# A nanobody meets an LmbE-like protein

A proline on a surface loop is the landmark of this site on a putative LmbE-like protein from Actinomycetes. The starting nanobody reaches it with all three of its binding loops, CDR1, CDR2 and CDR3.

The target sequence, possibly a single domain of the protein: MQQEQEQSAGPGRPFTDAGTPESVWQAWRPGWAEFELTSPPPRAVVVAPHPDDEVLGVGGLLLRLHGLGTELAVVAVTDGDASHPGSPTLSPERLARRRIAEQAAALAELGLGDVPVHRAGLGDGRVAGHEDVLADLVAPLLTPACWVLTTWREDRHPDHEATGRAVALAAGRVGARMIEYPVWTWHWARPRDPRVPWSRARSVALPDSVRQAKRRAVEHYRSQIAPLSDDPADAAVLGPEILARLLRPTETLFV

The starting nanobody: QVQLQESGGGLVQAGGSLRLSCAASGNTDGILLMGWYRQAPGKEREFVASIKGPFILVYADSVKGRFTISRDNAKNTVYLQMNSLKPEDTAVYYCAVIAHHPGVPGAWDKYWGQGTQVTVSS

That proline is the target's P85, with residues numbered sequentially along each chain and not by an antibody scheme. All the structures and effects described here come from computation, and none has been checked at the bench. Each variant makes one substitution in the nanobody and is compared with the current lead, which at first is the starting design.

## CDR2 and the aromatic patch

What does F55D do in CDR2?

Result: It is predicted to impair binding severely. The nanobody's F55 lies against the target's R156, H157, W184, H187 and W188, a patch rich in rings. With aspartate there, no reliable binding arrangement emerges. A short, charged side chain is probably a poor replacement for a broad hydrophobic face.

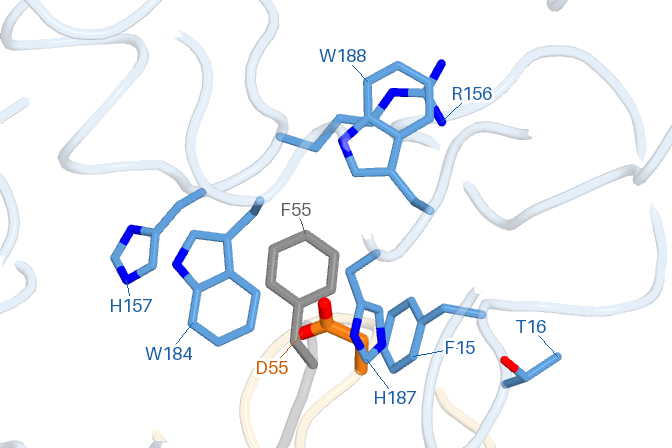
F55D, laid onto the earlier design's pose, near the target's H157, W184, H187 and W188, with the old side chain gray, the new one orange and target residues blue. Only one of the repeated predictions is pictured each time, with dashes for its possible hydrogen bonds; the discussion ignores those that don't recur across predictions.

How does F55V fare at the same position?

Result: The predicted effect is strongly negative, and again the nanobody cannot be placed with confidence. Valine is hydrophobic but small and branched, which suggests that the patch needs the reach or flat shape of a ring as well.

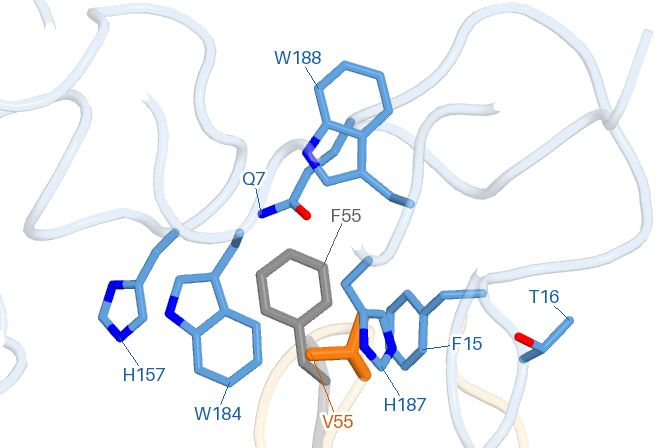
F55V, laid onto the earlier design's pose, near the target's H157, W184, H187 and W188.

What happens with Y59G, further along CDR2?

Result: This substitution is predicted to be very harmful. The nanobody's Y59 rests against the target's D17 and hydrogen-bonds to it, whereas the glycine variant yields no trustworthy complex. Removing the side chain and loosening the backbone could both contribute. The starting design remains the current lead.

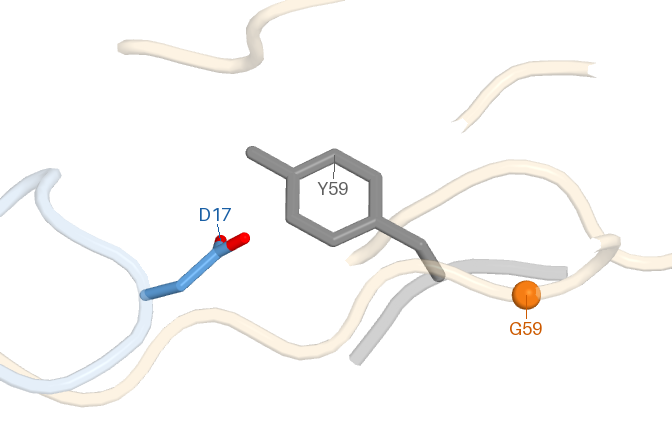
Y59G and the target's D17.

## CDR3, from P85 to R126

What is the effect of I98V, near the start of CDR3?

Result: It is predicted to improve binding. Isoleucine touches the target's P85, and valine, though one carbon smaller, touches both P85 and G86. The nanobody settles differently: its H100 trades packing against the target's R126 for P92, its P102 meets R126, and its W108 reaches A82. The smaller side chain may let the target's loop nestle closer. This variant becomes the current lead.

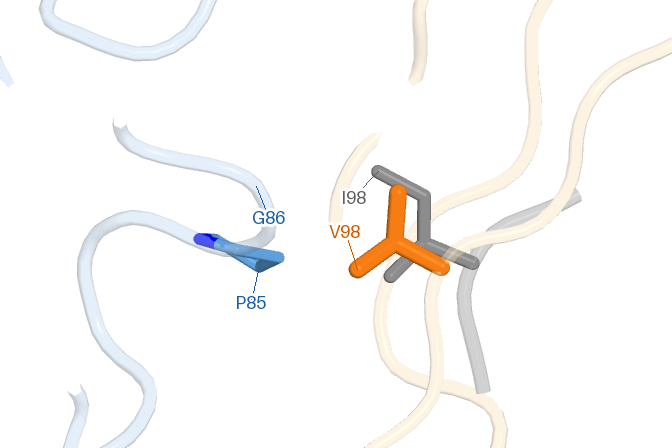
I98V beside the target's P85 and G86.

Does G106E, later in CDR3, change anything?

Result: The predicted effect is positive. Glycine only grazes the target's S91 and P92, while glutamate extends to lie against E93. That adds contact but also brings two negative charges together, so the contacts do not fully explain the gain. G106E joins I98V in the current lead.

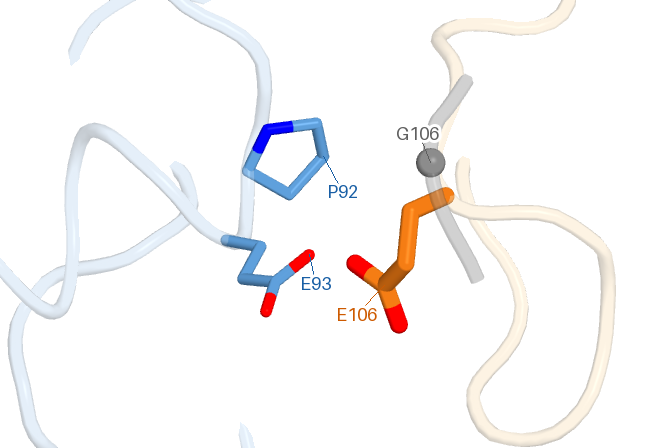
G106E near the target's P92 and E93.

What does H101W do in the middle of this loop?

Result: A large loss of binding is predicted. Histidine brushes the target's R126, but tryptophan finds no lasting partner. Distant contacts disappear too: the nanobody's F55 loses a backbone hydrogen bond to H187, its L57 leaves D17, and its D61 leaves G12. The bulky ring may disturb how the whole nanobody sits.

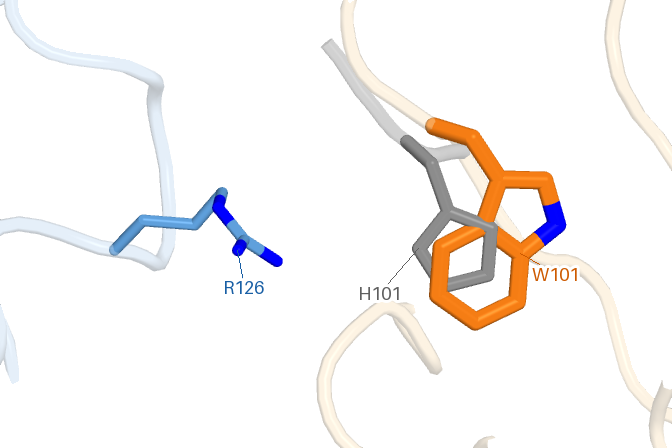
H101W and the target's R126.

## CDR1 and CDR2, near R126 and T16

How does D29S, in CDR1, compare?

Result: It is predicted to be harmless, with no clear benefit. Aspartate makes only glancing contact with the target's R126, and serine has no consistent contact. Their opposite charges might suggest a useful attraction between D29 and R126, but it seems to count for little. The current lead keeps D29.

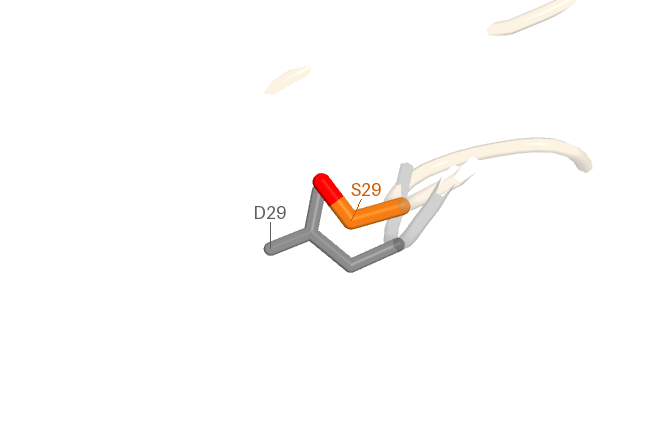
D29S, with no target residue close enough to be drawn.

What about V58T, in CDR2?

Result: Predicted binding is essentially unchanged. Valine skims the target's P14, F15, T16, P232 and A235. Threonine, similar in shape, forms a hydrogen bond to T16. That bond may simply repay the cost of taking a hydroxyl group out of water, and the substitution is not carried forward.

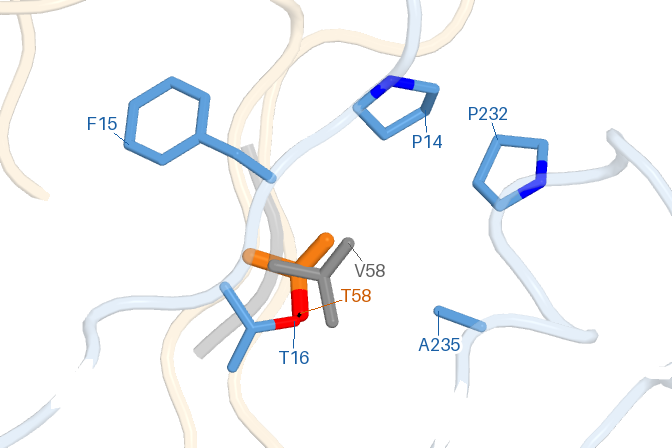
V58T among the target's P14, F15, T16, P232 and A235.

## CDR3 between P92 and R126

What follows from A107P, late in CDR3?

Result: This variant is predicted to bind far more weakly. Alanine lightly touches the target's P92, while proline rests against S91. The nanobody's K52 gains contact with the target's S83, but its W108 loses contact with S87. Proline restricts the backbone, and may keep the neighboring tryptophan from its preferred position.

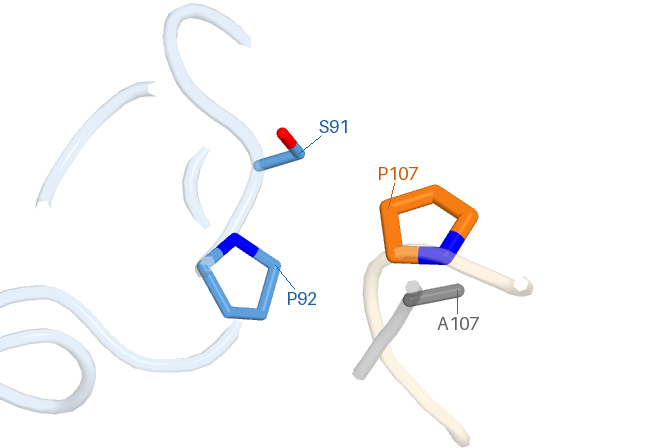
A107P near the target's S91 and P92.

And P102L, earlier in the same loop?

Result: The predicted effect is negative and large. Proline sits against the target's R126, whereas leucine holds no contact and the nanobody repositions. Its H100 leaves the target's P92 to pack and hydrogen-bond with R126, and its I56 reaches V237. Meanwhile, its F55 loses the bond to H187 and its Y59 comes away from F15. The rigid proline plausibly holds CDR3 in a shape that suits the rest of the interface.

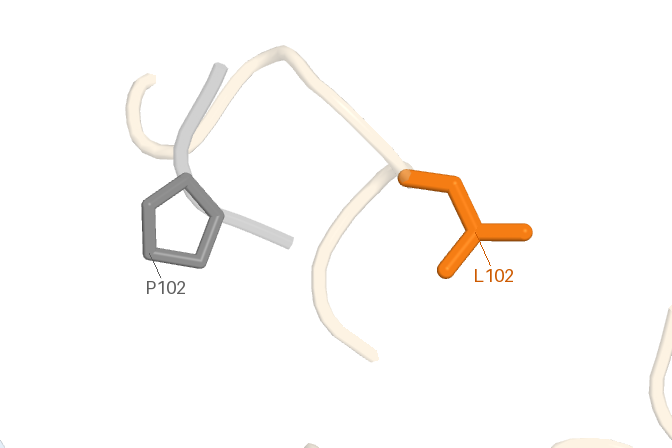
P102L, with the old binder laid onto the new pose and no target residue close enough to be drawn.

How does H100R perform?

Result: It is predicted to impair binding. Histidine lies against the target's P92 and makes a backbone hydrogen bond to R126. Arginine instead forms a salt bridge with the target's D81 and a hydrogen bond to the backbone of D124, but puts its positive charge near R126.

Elsewhere, the nanobody's P54 and V58 gain contacts, while its F55 loses the bond to H187, its D61 leaves G12 and its P102 leaves R126. Repulsion and lost contacts may together outweigh the salt bridge. The current lead is still I98V + G106E.

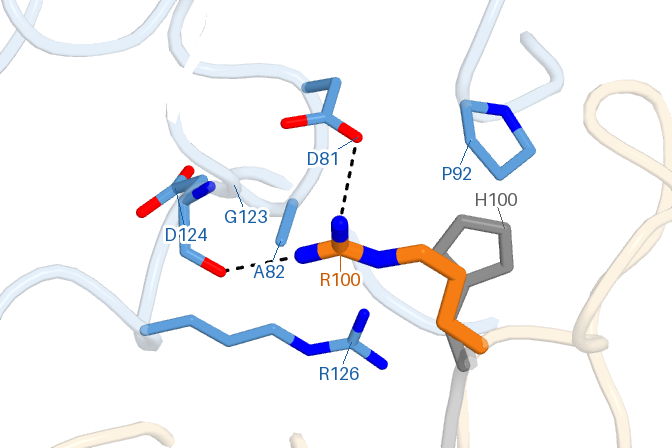
H100R among the target's D81, P92, D124 and R126.

## CDR1 and CDR2, from A82 to W188

What does L32V do in CDR1?

Result: It is predicted to be very harmful. Both leucine and valine touch the target's A82 and P85, and the only contact lost is between the nanobody's W108 and the target's S87. Valine may fill the space less well, but the contacts do not account for so large an effect.

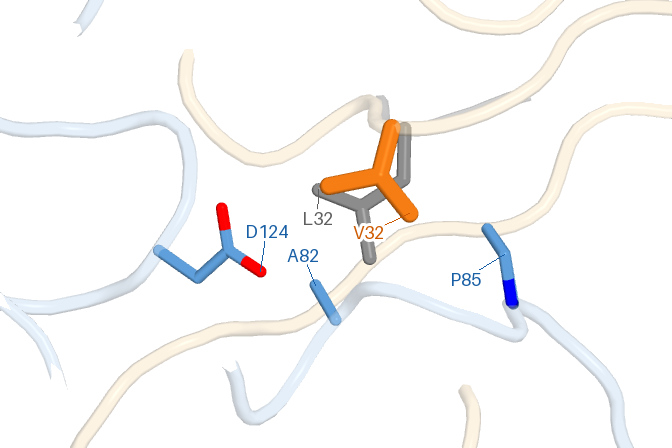
L32V near the target's A82, P85 and D124.

What comes of G53W, in CDR2?

Result: The substitution is predicted to be helpful. Glycine has no stable contact, while tryptophan reaches the target's P158. The nanobody's neighboring K52 also moves its hydrogen bond from the target's backbone at S83 to the backbone at A82. Aromatic rings pair well with proline, so the gain probably comes from covering unused surface. The current lead becomes I98V + G106E + G53W.

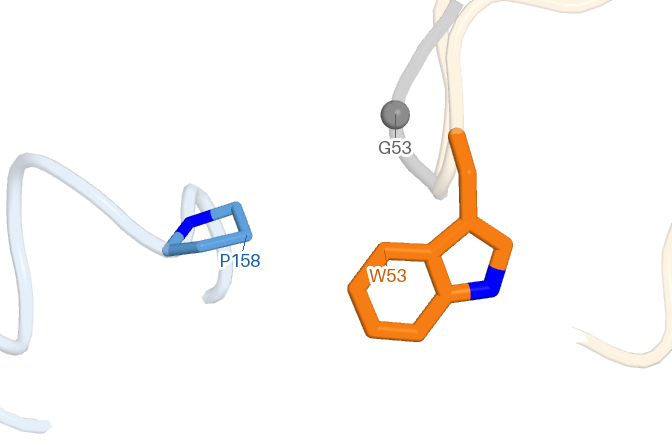
G53W beside the target's P158.

With that tryptophan in place, how does F55S fare?

Result: Binding is predicted to be heavily impaired. Serine keeps the backbone hydrogen bond to the target's H187 but gives up the packing against R156, H157, W184, H187 and W188. The nanobody's K52 returns to the target's S83, and its P102 loses R126. As with aspartate and valine, the missing ring is the likely cause.

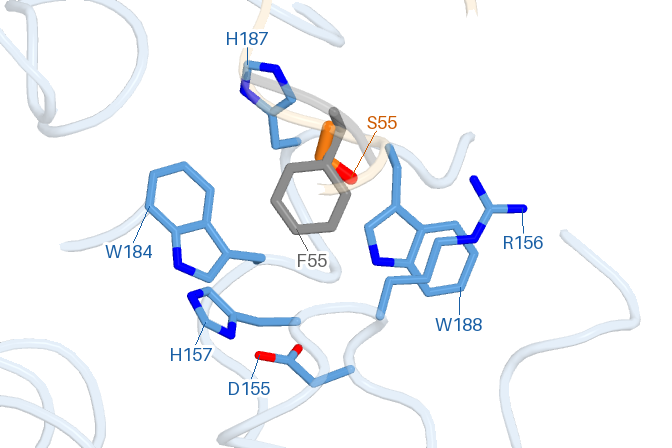
F55S facing the target's R156, H157, W184, H187 and W188.

## Side chains facing P92 and W184

What is the effect of H100Y, in CDR3?

Result: The predicted effect is neutral. Tyrosine preserves histidine's contact with the target's P92 and adds a hydrogen bond to D81 and a backbone hydrogen bond to R126. The nanobody's P54 and V58 gain contacts, while its W108 loses the target's S91. Unlike arginine, an uncharged ring seems to fit here, but the extra bonds bring no clear advantage and H100 stays.

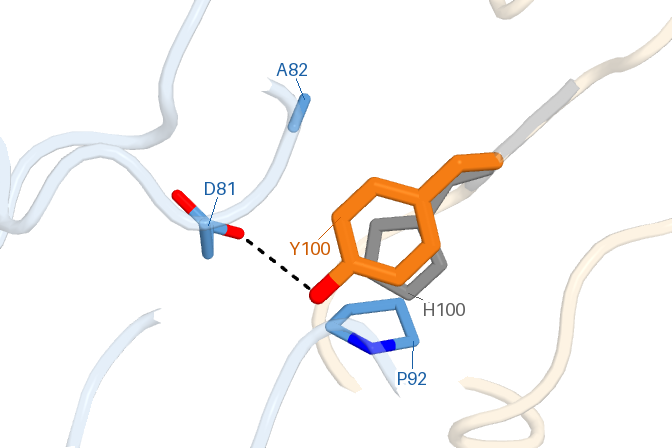
H100Y near the target's D81, A82 and P92.

What does I56A do in CDR2?

Result: Weaker binding is predicted. Isoleucine leans against the target's W184, and alanine no longer keeps in touch with it. The nanobody's framework residue F47 also loses the target's P14. New contacts from its K52 to S83, and from its P54 to H157 and P158, apparently do not make up for the lost hydrophobic packing.

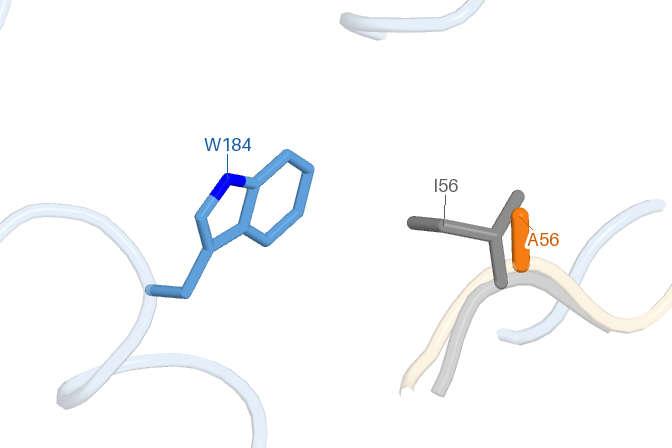
I56A and the target's W184.

## The whole interface

The best design overall is G53W + I98V + G106E. It is predicted to bind far better than the starting nanobody, and its interface is modelled with confidence.

Its sequence: QVQLQESGGGLVQAGGSLRLSCAASGNTDGILLMGWYRQAPGKEREFVASIKWPFILVYADSVKGRFTISRDNAKNTVYLQMNSLKPEDTAVYYCAVVAHHPGVPEAWDKYWGQGTQVTVSS

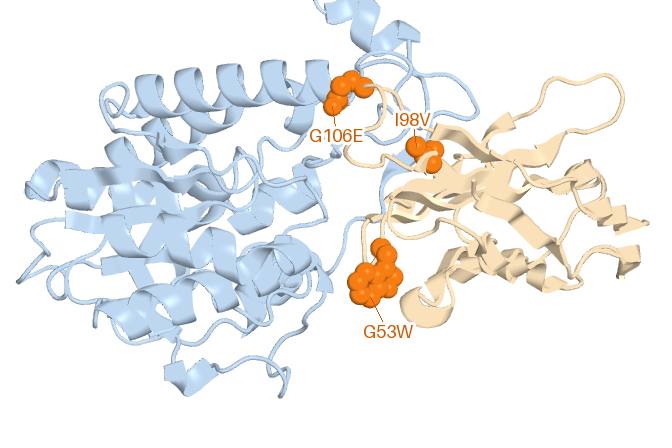
The final complex, with the target pale blue, the nanobody pale orange and the side chains that differ from the start as orange spheres.

At the target's patch around W184, H187 and W188, the predictions favor an aromatic ring at nanobody position 55, with a sizeable hydrophobic side chain at 56. They also favor tryptophan over glycine at 53, against the target's P158. Tyrosine is preferred to glycine at 59, which in the final model lies against the target's F15 and pairs with its backbone.

Around the target's P85, the predictions favor a precise hydrophobic fit: leucine at nanobody position 32, and valine at 98. The nanobody's W108 spreads along this stretch of the target from A82 to L95, although it is never substituted here. Elsewhere in CDR3, the preferences are histidine or tyrosine at 100, proline at 102 and glutamate over glycine at 106. Nanobody positions 29 and 58 tolerate the modest changes tried.

The predictions argue against shrinking nanobody residues 32, 55, 56 or 59, and against arginine at 100, tryptophan at 101, leucine at 102 or proline at 107. Across these variants, they favor well-fitted packing and a preserved CDR3 shape over the simple addition of hydrogen bonds or a salt bridge.